# Mutational analysis of a nanobody designed against a DndE family protein

A helical protein surface that mixes charged and nonpolar side chains poses a chemical problem: a binder must cover greasy groups without stripping water from charges it cannot pair. The site examined here, on a DndE family protein from Erysipelotrichales, was such a surface, and the binder was a 122-residue nanobody (VHH). All structures and effects on binding came from computational prediction, not laboratory measurement.

Target sequence: MVQRIKISNKATDYLDKMQNKLHLSSKAAILRICISLSLNDSTLLNGTFLYDNNNGFDISLDTLFGDYSVFFEGLIKNHYKKEMTDKEYVEQVIGHIERGIVILYGEFATTNTTHELIKRLVDDYR

Starting nanobody: QVQLQESGGGLVQAGGSLRLSCAASGRTDDTFLMGWFRQAPGKEREFVAAVNTSYGRTYNADSVKGRFTISRDNAKNTVSLQMNSLKPEDTAVYYCAALGYNGVSIEDVEYWGQGTQVTVSS

This is the structural model for those sequences.
């Protein structure tokens, strides 16, 4: 069975806006960046990001991660240093997307150019 | 649907400190970022600092890192900017700003305050 996820309407709006402004062809690539930014924060997800009645953008985990599935699974499981059920893993993926979109959109809103954004992300999120 | 009111501007000598506040009212649960921009005479409006309204992550322009600290009062939807080690080049009108969740372009700040003058004399 192919695992699928949905994100919130607010996250979908920000994803669409970022994709359009950055001229990126792949929502999946943007979402992978978002997950990476969220995992760079050592703080575990809180209730704000771990639940909800999500009605927005829908994507399969296979499409989201493509060839990077093992890498992201390893990063997420290592971040929490414990075993996860498949349900818990999916919840963490959604949560890291939701938090990562907030992080990336904040960086996006506070920079003037795509080049400036990329430089800030490289400098601040190694 | 979000109203922003700045306070705390004024005249201060170089090396001094000033604290700006911005109170948000209205549909404040729709805001994503709150923070500050400034505009010096003859220059474009520039980003100073911001804080995420639900997560608390802060963002600072390089020109003010280490001197300015943004903070949020979680009880009052109030954002403050503590400005230390002020320089004459910090002289500007400082605008409170909020970016909302509802249909707002990421290239546009949706909500602006009226601005408060900060003047740093040498």
């Amino acid at each position: 069975m192919v695992q699928r996820i949905k994100i919130s309407n607010k996250a979908t709006d920000y994803l669409d806006k970022m994709q359009n402004k950055l001229h990126l062809s792949s929502k999946a690539a943007i979402l992978r960046i978002c997950i990476s930014l969220s995992l760079n924060d050592s703080t575990l997800l809180n209730g704000t990001f771990l639940y909800d009645n999500n009605n927005g953008f829908d994507i399969s985990l296979d499409t989201l991660f493509g060839d990077y599935s093992v890498f992201f699974e390893g990063l997420i499981k290592n971040h929490y240093k414990k075993e996860m059920t498949d349900k818990e893993y999916v919840e963490q993926v959604i949560g890291h997307i939701e938090r990562g979109i907030v992080i990336l959109y904040g960086e996006f809103a506070t920079t003037n150019t795509t080049h400036e954004l990329i430089k800030r992300l490289v400098d601040d999120y190694r | 649907q979000v109203q922003l009111q700045e306070s705390g501007g004024g005249l201060v000598q170089a090396g001094g400190s000033l604290r700006l506040s911005c109170a948000a009212s209205g549909r404040t649960d729709d805001t994503f970022l709150m923070g500050w921009f400034r505009q010096a005479p003859g220059k474009e409006r520039e980003f100073v600092a911001a804080v995420n309204t639900s997560y608390g992550r802060t963002y600072n322009a390089d020109s003010v890192k280490g001197r300015f600290t943004i903070s949020r009062d979680n009880a009052k939807n109030t954002v403050s900017l503590q400005m230390n080690s002020l320089k004459p080049e910090d002289t500007a009108v400082y605008y409170c700003a909020a970016l909302g969740y509802n249909g707002v372009s990421i290239e546009d700040v949706e909500y602006w305050g009226q601005g408060t003058q900060v003047t740093v004399s040498s």

Residues were numbered sequentially along each chain, without an antibody numbering scheme. Every mutation was in the nanobody, and each mutant was made from and compared with the parent, the best design at that point. The starting design could not be placed on the target with confidence.

## 1. p.Tyr101Glu

On a first look, p.Tyr101Glu seemed to help predicted binding. This CDR3 glutamate lay against target Lys10 and formed a salt bridge with it. A charge pair unavailable to tyrosine may have helped settle the previously uncertain complex. The mutant became the parent.

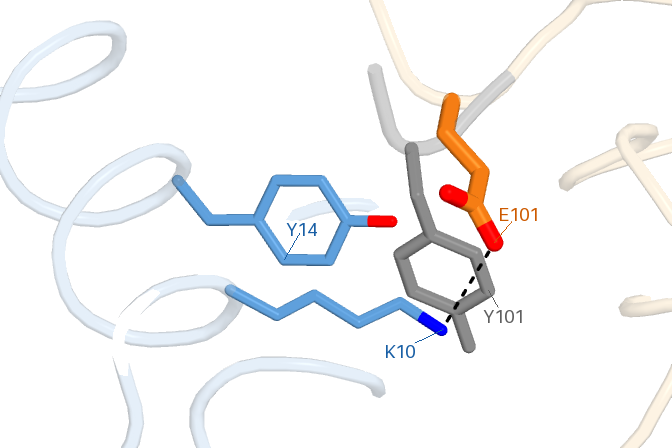
Binder p.Tyr101Glu beside target Lys10 and Tyr14, with the old side chain gray, the new one orange and target residues blue. The close-ups each come from a single predicted structure, whose polar contacts are dashed; some don't hold up in repeat predictions, and the text doesn't count them.

## 2. p.Thr31Ile, p.Arg57Tyr and p.Glu107Ala

Once these three mutations were introduced, the nanobody was predicted to bind more tightly. In CDR2, Arg57 had rested on target Ile103. Tyr57 kept that contact, reached target Arg99 and hydrogen-bonded to target Asp41, taking over interactions from binder Tyr55. A neutral ring plausibly suited a place beside Arg99 better than another positive charge.

Binder positions 31 (CDR1) and 107 (CDR3) had no consistent target partner before or after. The gain could not be assigned to one mutation, and all three were carried forward.

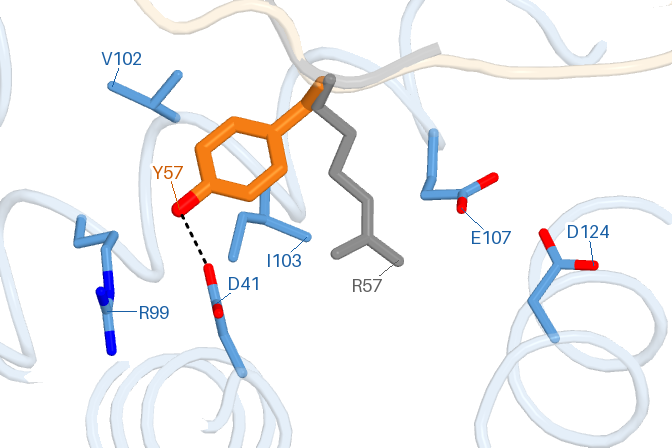
Binder p.Arg57Tyr with target Asp41, Arg99, Val102, Ile103, Glu107 and Asp124.

## 3. p.Tyr59Leu

Between p.Tyr59Leu and the parent, the parent had a large advantage in predicted binding. Tyr59 in CDR2 had lain across target Gly106 and Glu107 while hydrogen-bonding to the backbone of target Val102 and Ile103. The mutant had no reliable placement and was discarded. Glycine leaves a helix surface open to a flat ring, and leucine offered neither that shape nor a hydroxyl.

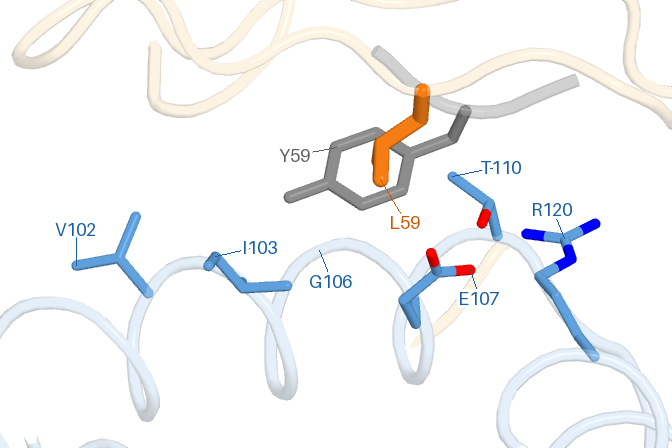
Binder p.Tyr59Leu with target Val102, Ile103, Gly106, Glu107, Thr110 and Arg120.

## 4. p.Asn52Thr

With p.Asn52Thr applied, predicted binding was enhanced. Asn52 in CDR2 had only grazed target Val102, whereas threonine sat against it, perhaps because its methyl group suited valine better than an amide did. Binder Ser54 also met Val102, binder Tyr55 regained target Arg99, and binder Ser105 reached target Ala109.

An unfavorable approach of binder Asp62 to target Asp123 disappeared, as did the salt bridge from binder Glu101 to target Lys10. The mutant became the parent.

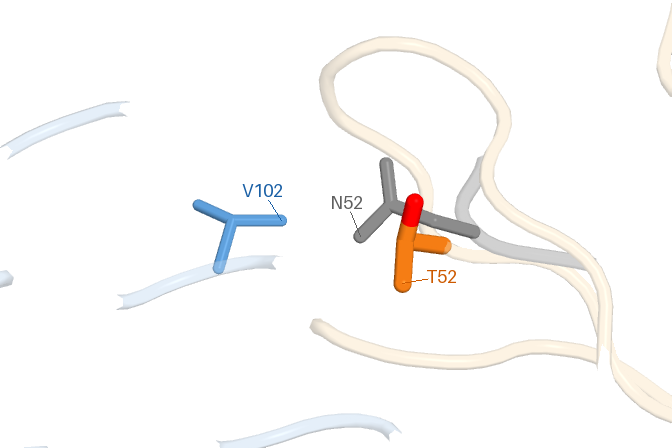
Binder p.Asn52Thr beside target Val102.

## 5. p.Tyr59Ile

Predicted affinity for p.Tyr59Ile was greatly diminished relative to the parent. Tyrosine had bonded to the backbone of target Ile103 and covered target Gly106, Glu107 and Thr110. Isoleucine found no lasting partner, the nanobody shifted, and binder Phe32 left target Val102. As with leucine, hydrophobicity alone appeared insufficient here. The parent was kept.

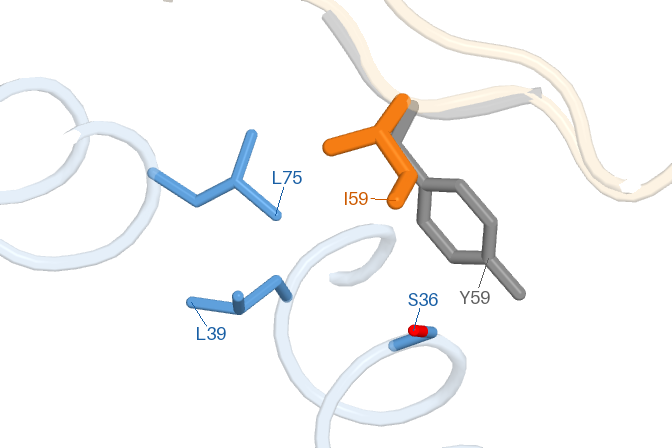
Binder p.Tyr59Ile with target Ser36, Leu39 and Leu75, the old binder superposed on the new pose.

## 6. p.Tyr55Glu, p.Tyr57Glu and p.Asn102Trp

At first pass, this combination seemed to hurt predicted binding severely. The CDR2 tyrosines had together covered target Arg99, Val102 and Ile103, with Tyr57 bonded to target Asp41, while Asn102 in CDR3 had no stable contact. No dependable complex emerged for the mutant.

Carboxylates beside a nonpolar patch and an aspartate were a plausible cause, although their effect could not be separated from the tryptophan's. None was retained.

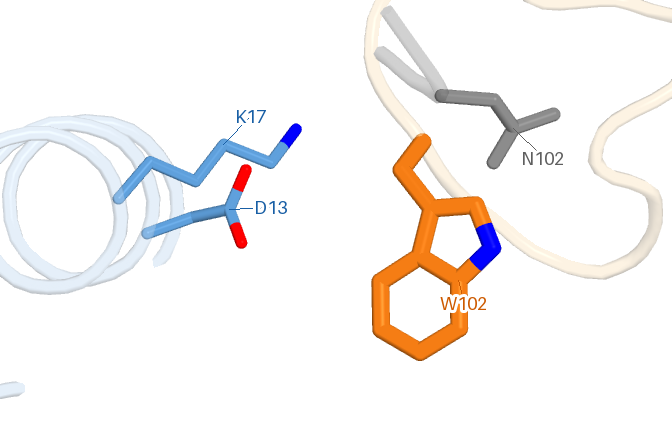
Binder p.Asn102Trp with target Asp13 and Lys17, the mutant superposed on the parent's pose.

## 7. p.Phe32Leu

Once p.Phe32Leu was introduced, the nanobody was predicted to bind more loosely. Phe32 in CDR1 had spanned target Tyr14, Val102, Tyr105 and Gly106. Leucine kept the tyrosines but lost Val102 and Gly106, suggesting that it was too small to fill the space. Phenylalanine was retained.

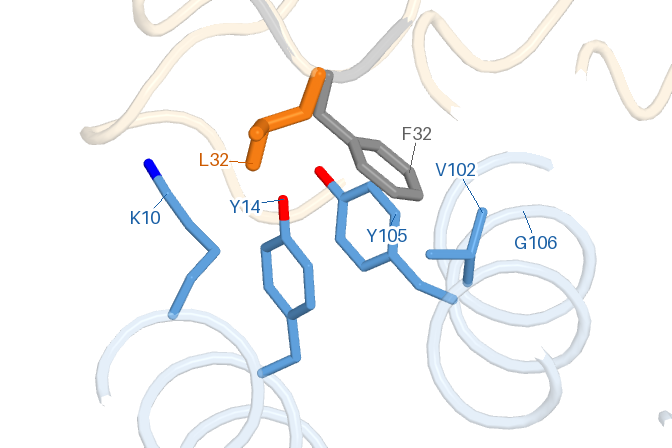
Binder p.Phe32Leu with target Lys10, Tyr14, Val102, Tyr105 and Gly106.

## 8. p.Ile106Glu

Comparing p.Ile106Glu with the parent, predicted binding favored the parent. Ile106 in CDR3 had leaned on target Thr110 and shared a main-chain hydrogen bond with target Ala109. Both interactions vanished, along with the contact from binder Ser105 to Ala109. Glutamate's preference for water may have drawn this segment away from an uncharged surface. The mutation was dropped.

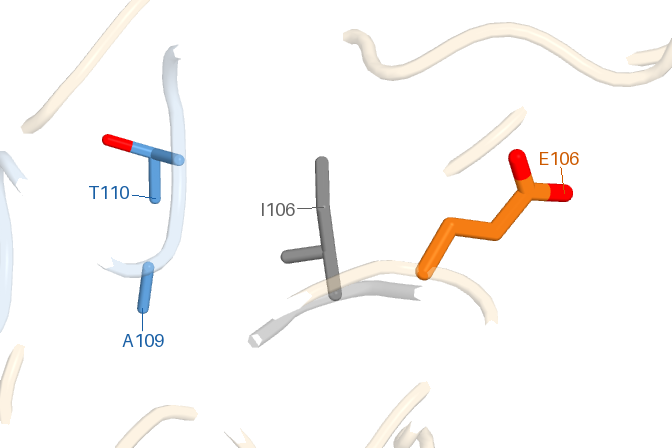
Binder p.Ile106Glu with target Ala109 and Thr110.

## 9. p.Val104Glu

With p.Val104Glu applied, predicted binding was roughly maintained. This CDR3 position traded contact with target Phe108 for contact with target Lys17, without forming a salt bridge. A backbone hydrogen bond to Lys17 passed from binder Glu101 to binder Asn102, and binder Ser105 left target Ala109. Gains and losses apparently balanced, and the parent was kept.

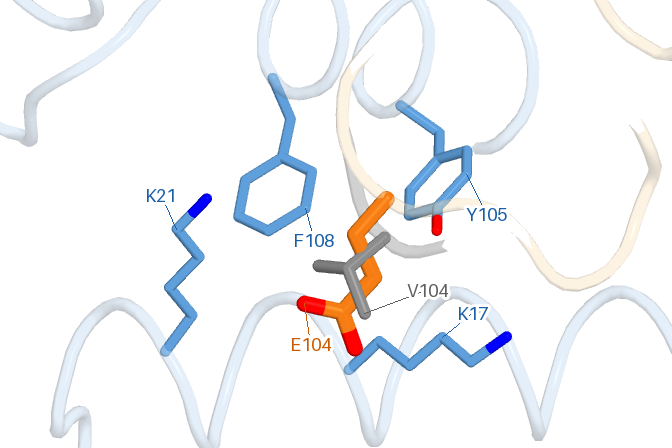
Binder p.Val104Glu with target Lys17, Lys21, Tyr105 and Phe108.

## 10. p.Tyr57Phe

The modelled affinity of p.Tyr57Phe fell far below the parent's. The ring still lay on target Arg99 and Ile103, but without a hydroxyl it could not bond to target Asp41. Binder Ser105 also lost target Ala109. Since only the hydroxyl had been removed, that group appeared important in this parent, and tyrosine was retained.

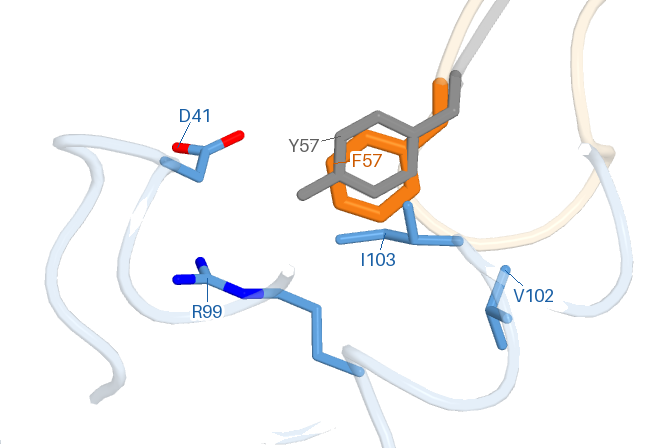
Binder p.Tyr57Phe with target Asp41, Arg99, Val102 and Ile103.

## 11. p.Tyr57Asn

On initial assessment, p.Tyr57Asn seemed to harm predicted binding greatly. The mutant could not be positioned reliably. Asparagine can donate hydrogen bonds, but was probably too short to reach target Asp41 while covering target Arg99 and Ile103. Together with the phenylalanine result, this suggested a need for both ring and polar tip. The parent was unchanged.

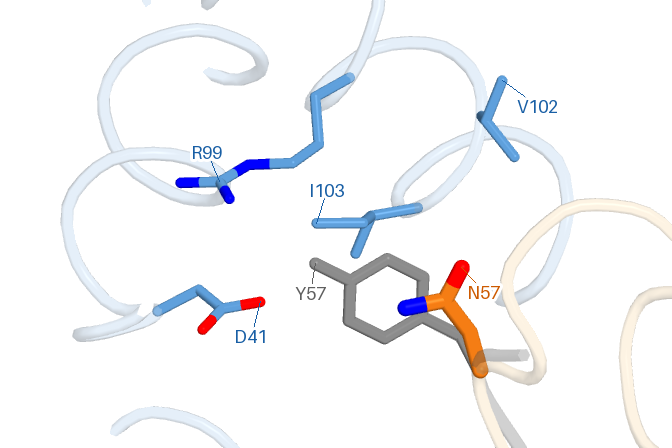
Binder p.Tyr57Asn with target Asp41, Arg99, Val102 and Ile103.

## 12. p.Thr53Val

Once p.Thr53Val was in place, the nanobody was expected to bind more tightly. Neither side chain at this CDR2 position consistently met the target, so direct contacts did not explain the gain. Replacing a hydroxyl with a methyl may have adjusted the loop.

Binder Tyr57 gained target Val102 as binder Thr52 and Ser54 left it, and binder Tyr55 lost target Arg99. Framework Asp62 formed a salt bridge with target Lys119, though it again approached target Asp123. The mutant became the parent.

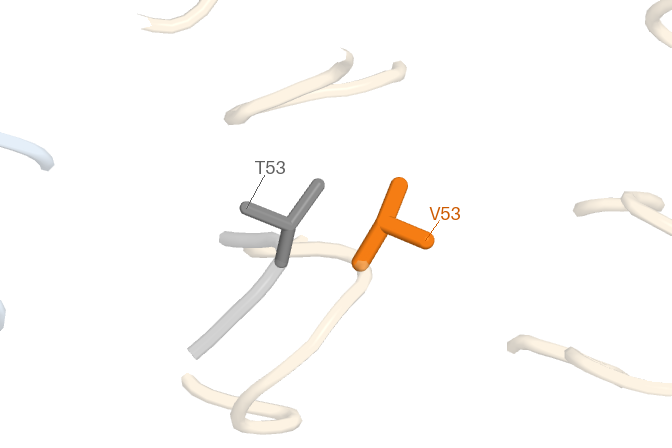
Binder p.Thr53Val, with no target residue near enough to be drawn.

## 13. p.Leu33Lys

Set against p.Leu33Lys, the parent had a wide advantage in predicted binding. Leu33 in CDR1 had only brushed target Gly106, Ala109 and Thr110, yet its replacement left the binding geometry uncertain. Leucine may have been a close-fitting support at the interface, a role ill suited to a flexible, charged side chain. The mutant was discarded.

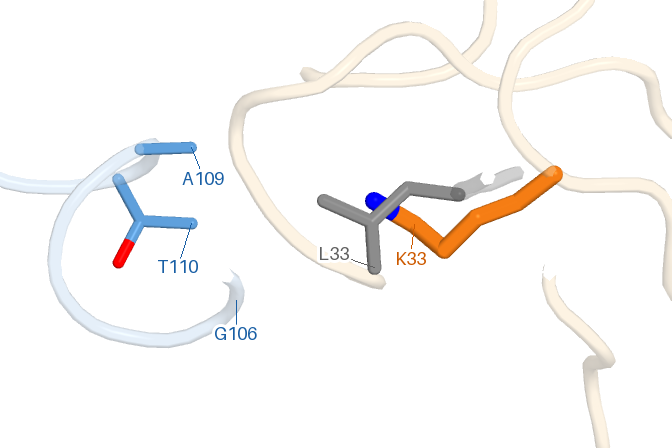
Binder p.Leu33Lys with target Gly106, Ala109 and Thr110.

## 14. p.Phe32Leu

With p.Phe32Leu applied to the Val53 parent, predicted binding was sharply reduced. Leucine again kept target Tyr14 and Tyr105 while losing target Val102 and Gly106. Binder Asp62 moved away from target Lys119 and Asp123, and the backbone bond to target Lys17 passed from binder Asn102 to Glu101.

New contacts from binder Thr52 to target Val102 and from binder Tyr59 to target Thr110 evidently did not compensate. Phe32 stayed.

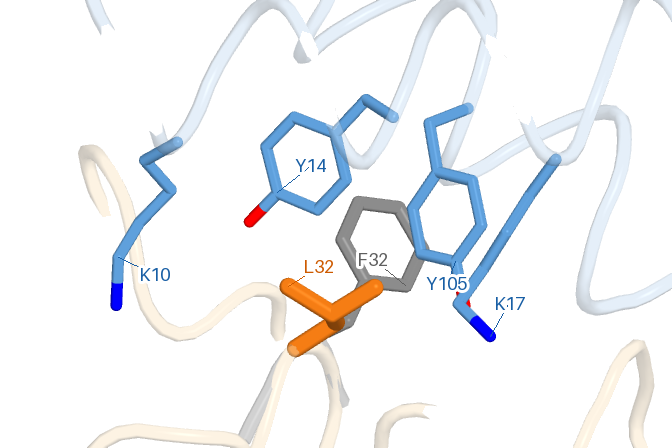
Binder p.Phe32Leu with target Lys10, Tyr14, Lys17 and Tyr105, the old binder superposed on the new pose.

## 15. p.Phe32Gln

Predicted affinity for p.Phe32Gln was much lower than for the parent. Glutamine touched and hydrogen-bonded to target Tyr14 but gave up target Val102, Tyr105 and Gly106. Binder Thr52 and Ser54 met Val102 and binder Tyr57 bonded to target Asp41, while the links from binder Asp62 to target Lys119 and binder Asn102 to target Lys17 broke. Added hydrogen bonds apparently could not replace the ring's broad coverage, and the parent was kept.

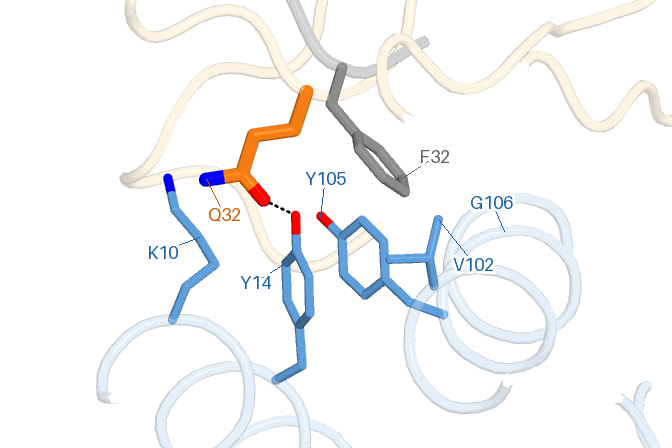
Binder p.Phe32Gln with target Lys10, Tyr14, Val102, Tyr105 and Gly106.

## 16. p.Leu33Val

A first look at p.Leu33Val indicated a large loss of predicted binding. Like lysine, valine yielded no trustworthy complex, so charge alone could not account for this position's sensitivity. Leucine's slight contacts with target Gly106, Ala109 and Thr110 explained little, but its particular size and shape may have supported the neighboring loops. It was retained.

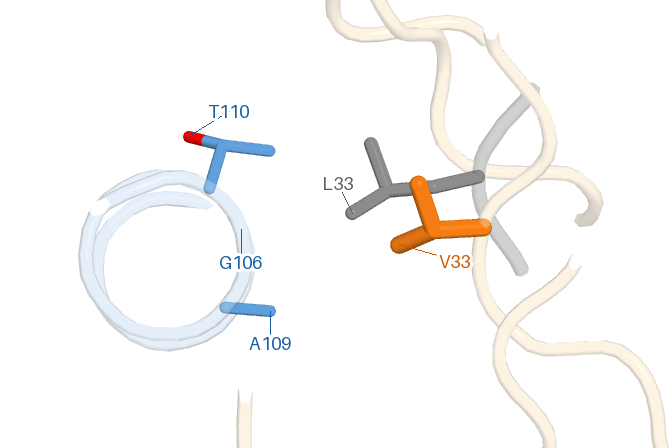
Binder p.Leu33Val with target Gly106, Ala109 and Thr110.

## 17. p.Gly103Met

Once p.Gly103Met was introduced, the nanobody was predicted to bind far more loosely. This CDR3 position kept its backbone hydrogen bond to target Tyr105, but binder Val104 lost target Phe108 and binder Ile106 lost target Thr110. In CDR2, Tyr57 left target Val102, while Tyr55 gained target Asp41, Arg99 and Ile103. The loop may have needed glycine's compactness or backbone freedom to seat its neighbors. The mutation was dropped.

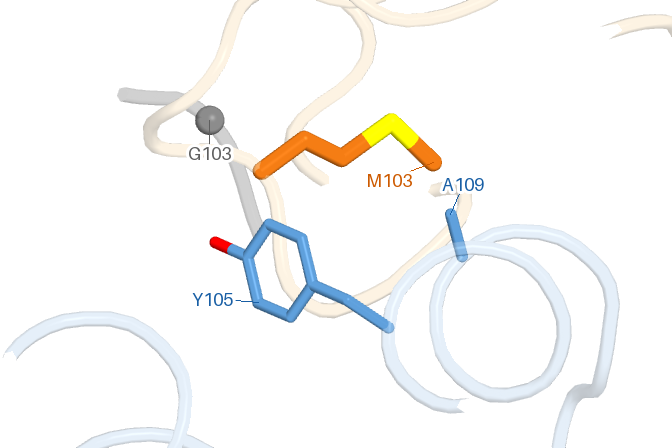
Binder p.Gly103Met with target Tyr105 and Ala109.

## 18. p.Tyr55Leu, p.Tyr59Asn and p.Ala107Gln

Between this triple mutant and the parent, predicted binding strongly favored the parent. In CDR2, Tyr55 had covered target Phe49 and Val102, and Tyr59 had engaged target Ile103, Gly106 and Glu107. Ala107 in CDR3 had just skimmed target Asn112. The mutant lacked a well-defined placement and was discarded. Earlier results made the loss of Tyr59 a likely contributor, but no mutation was isolated here.

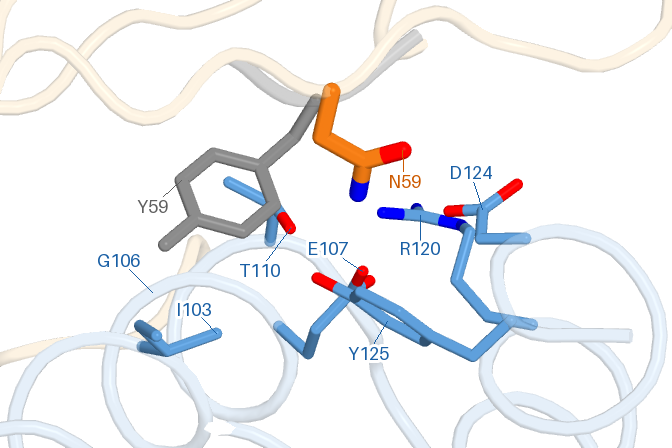
Binder p.Tyr59Asn with target Ile103, Gly106, Glu107, Thr110, Arg120, Asp124 and Tyr125, the mutant superposed on the parent's pose.

## Final design and site preferences

The best design was mutant 12, carrying p.Thr31Ile, p.Asn52Thr, p.Thr53Val, p.Arg57Tyr, p.Tyr101Glu and p.Glu107Ala. Its predicted binding far exceeded that of the starting design, and its interface was modelled with confidence.

Final nanobody: QVQLQESGGGLVQAGGSLRLSCAASGRTDDIFLMGWFRQAPGKEREFVAAVTVSYGYTYNADSVKGRFTISRDNAKNTVSLQMNSLKPEDTAVYYCAALGENGVSIADVEYWGQGTQVTVSS

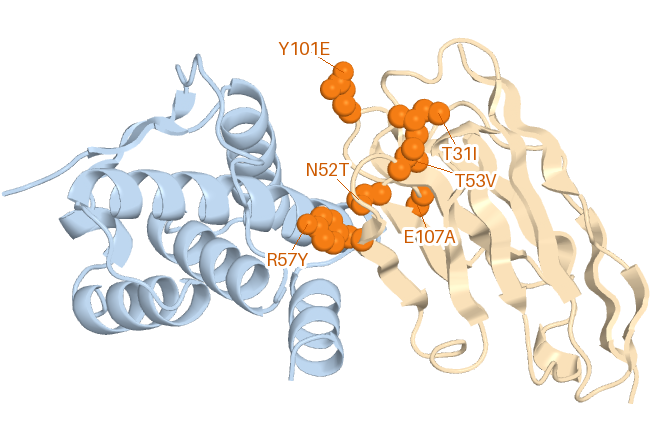
The final complex, with the target pale blue, the binder pale orange and side chains differing from the start as orange spheres.

The predictions favored aromatic coverage of the target helix bearing Val102, Ile103, Tyr105 and Gly106. Binder position 32 preferred phenylalanine, which bridged this helix and target Tyr14, and position 59 preferred tyrosine, which combined a flat ring with a hydrogen bond to the target backbone. Tyrosine was also favored at binder position 57, although its bond to target Asp41 was absent from the final model. Binder Tyr55 and framework Phe47 extended the coverage to target Phe49 and Thr110, respectively.

Around this core, the predictions favored leucine at binder position 33, threonine at 52, valine at 53, glycine at 103 and nonpolar isoleucine at 106, while 104 accepted valine or glutamate. Polar contacts lined the edges. Binder Glu101 and Asn102 hydrogen-bonded to the target helix bearing Lys10, Tyr14 and Lys17, and framework Asp62 and Lys65 paired with target Lys119 and Asp124, respectively.

The changes to avoid, according to the predictions, were replacing the rings at binder positions 32, 57 and 59 with smaller side chains, removing the Tyr57 hydroxyl, charging positions 33 or 106, shortening Leu33 and adding bulk at Gly103.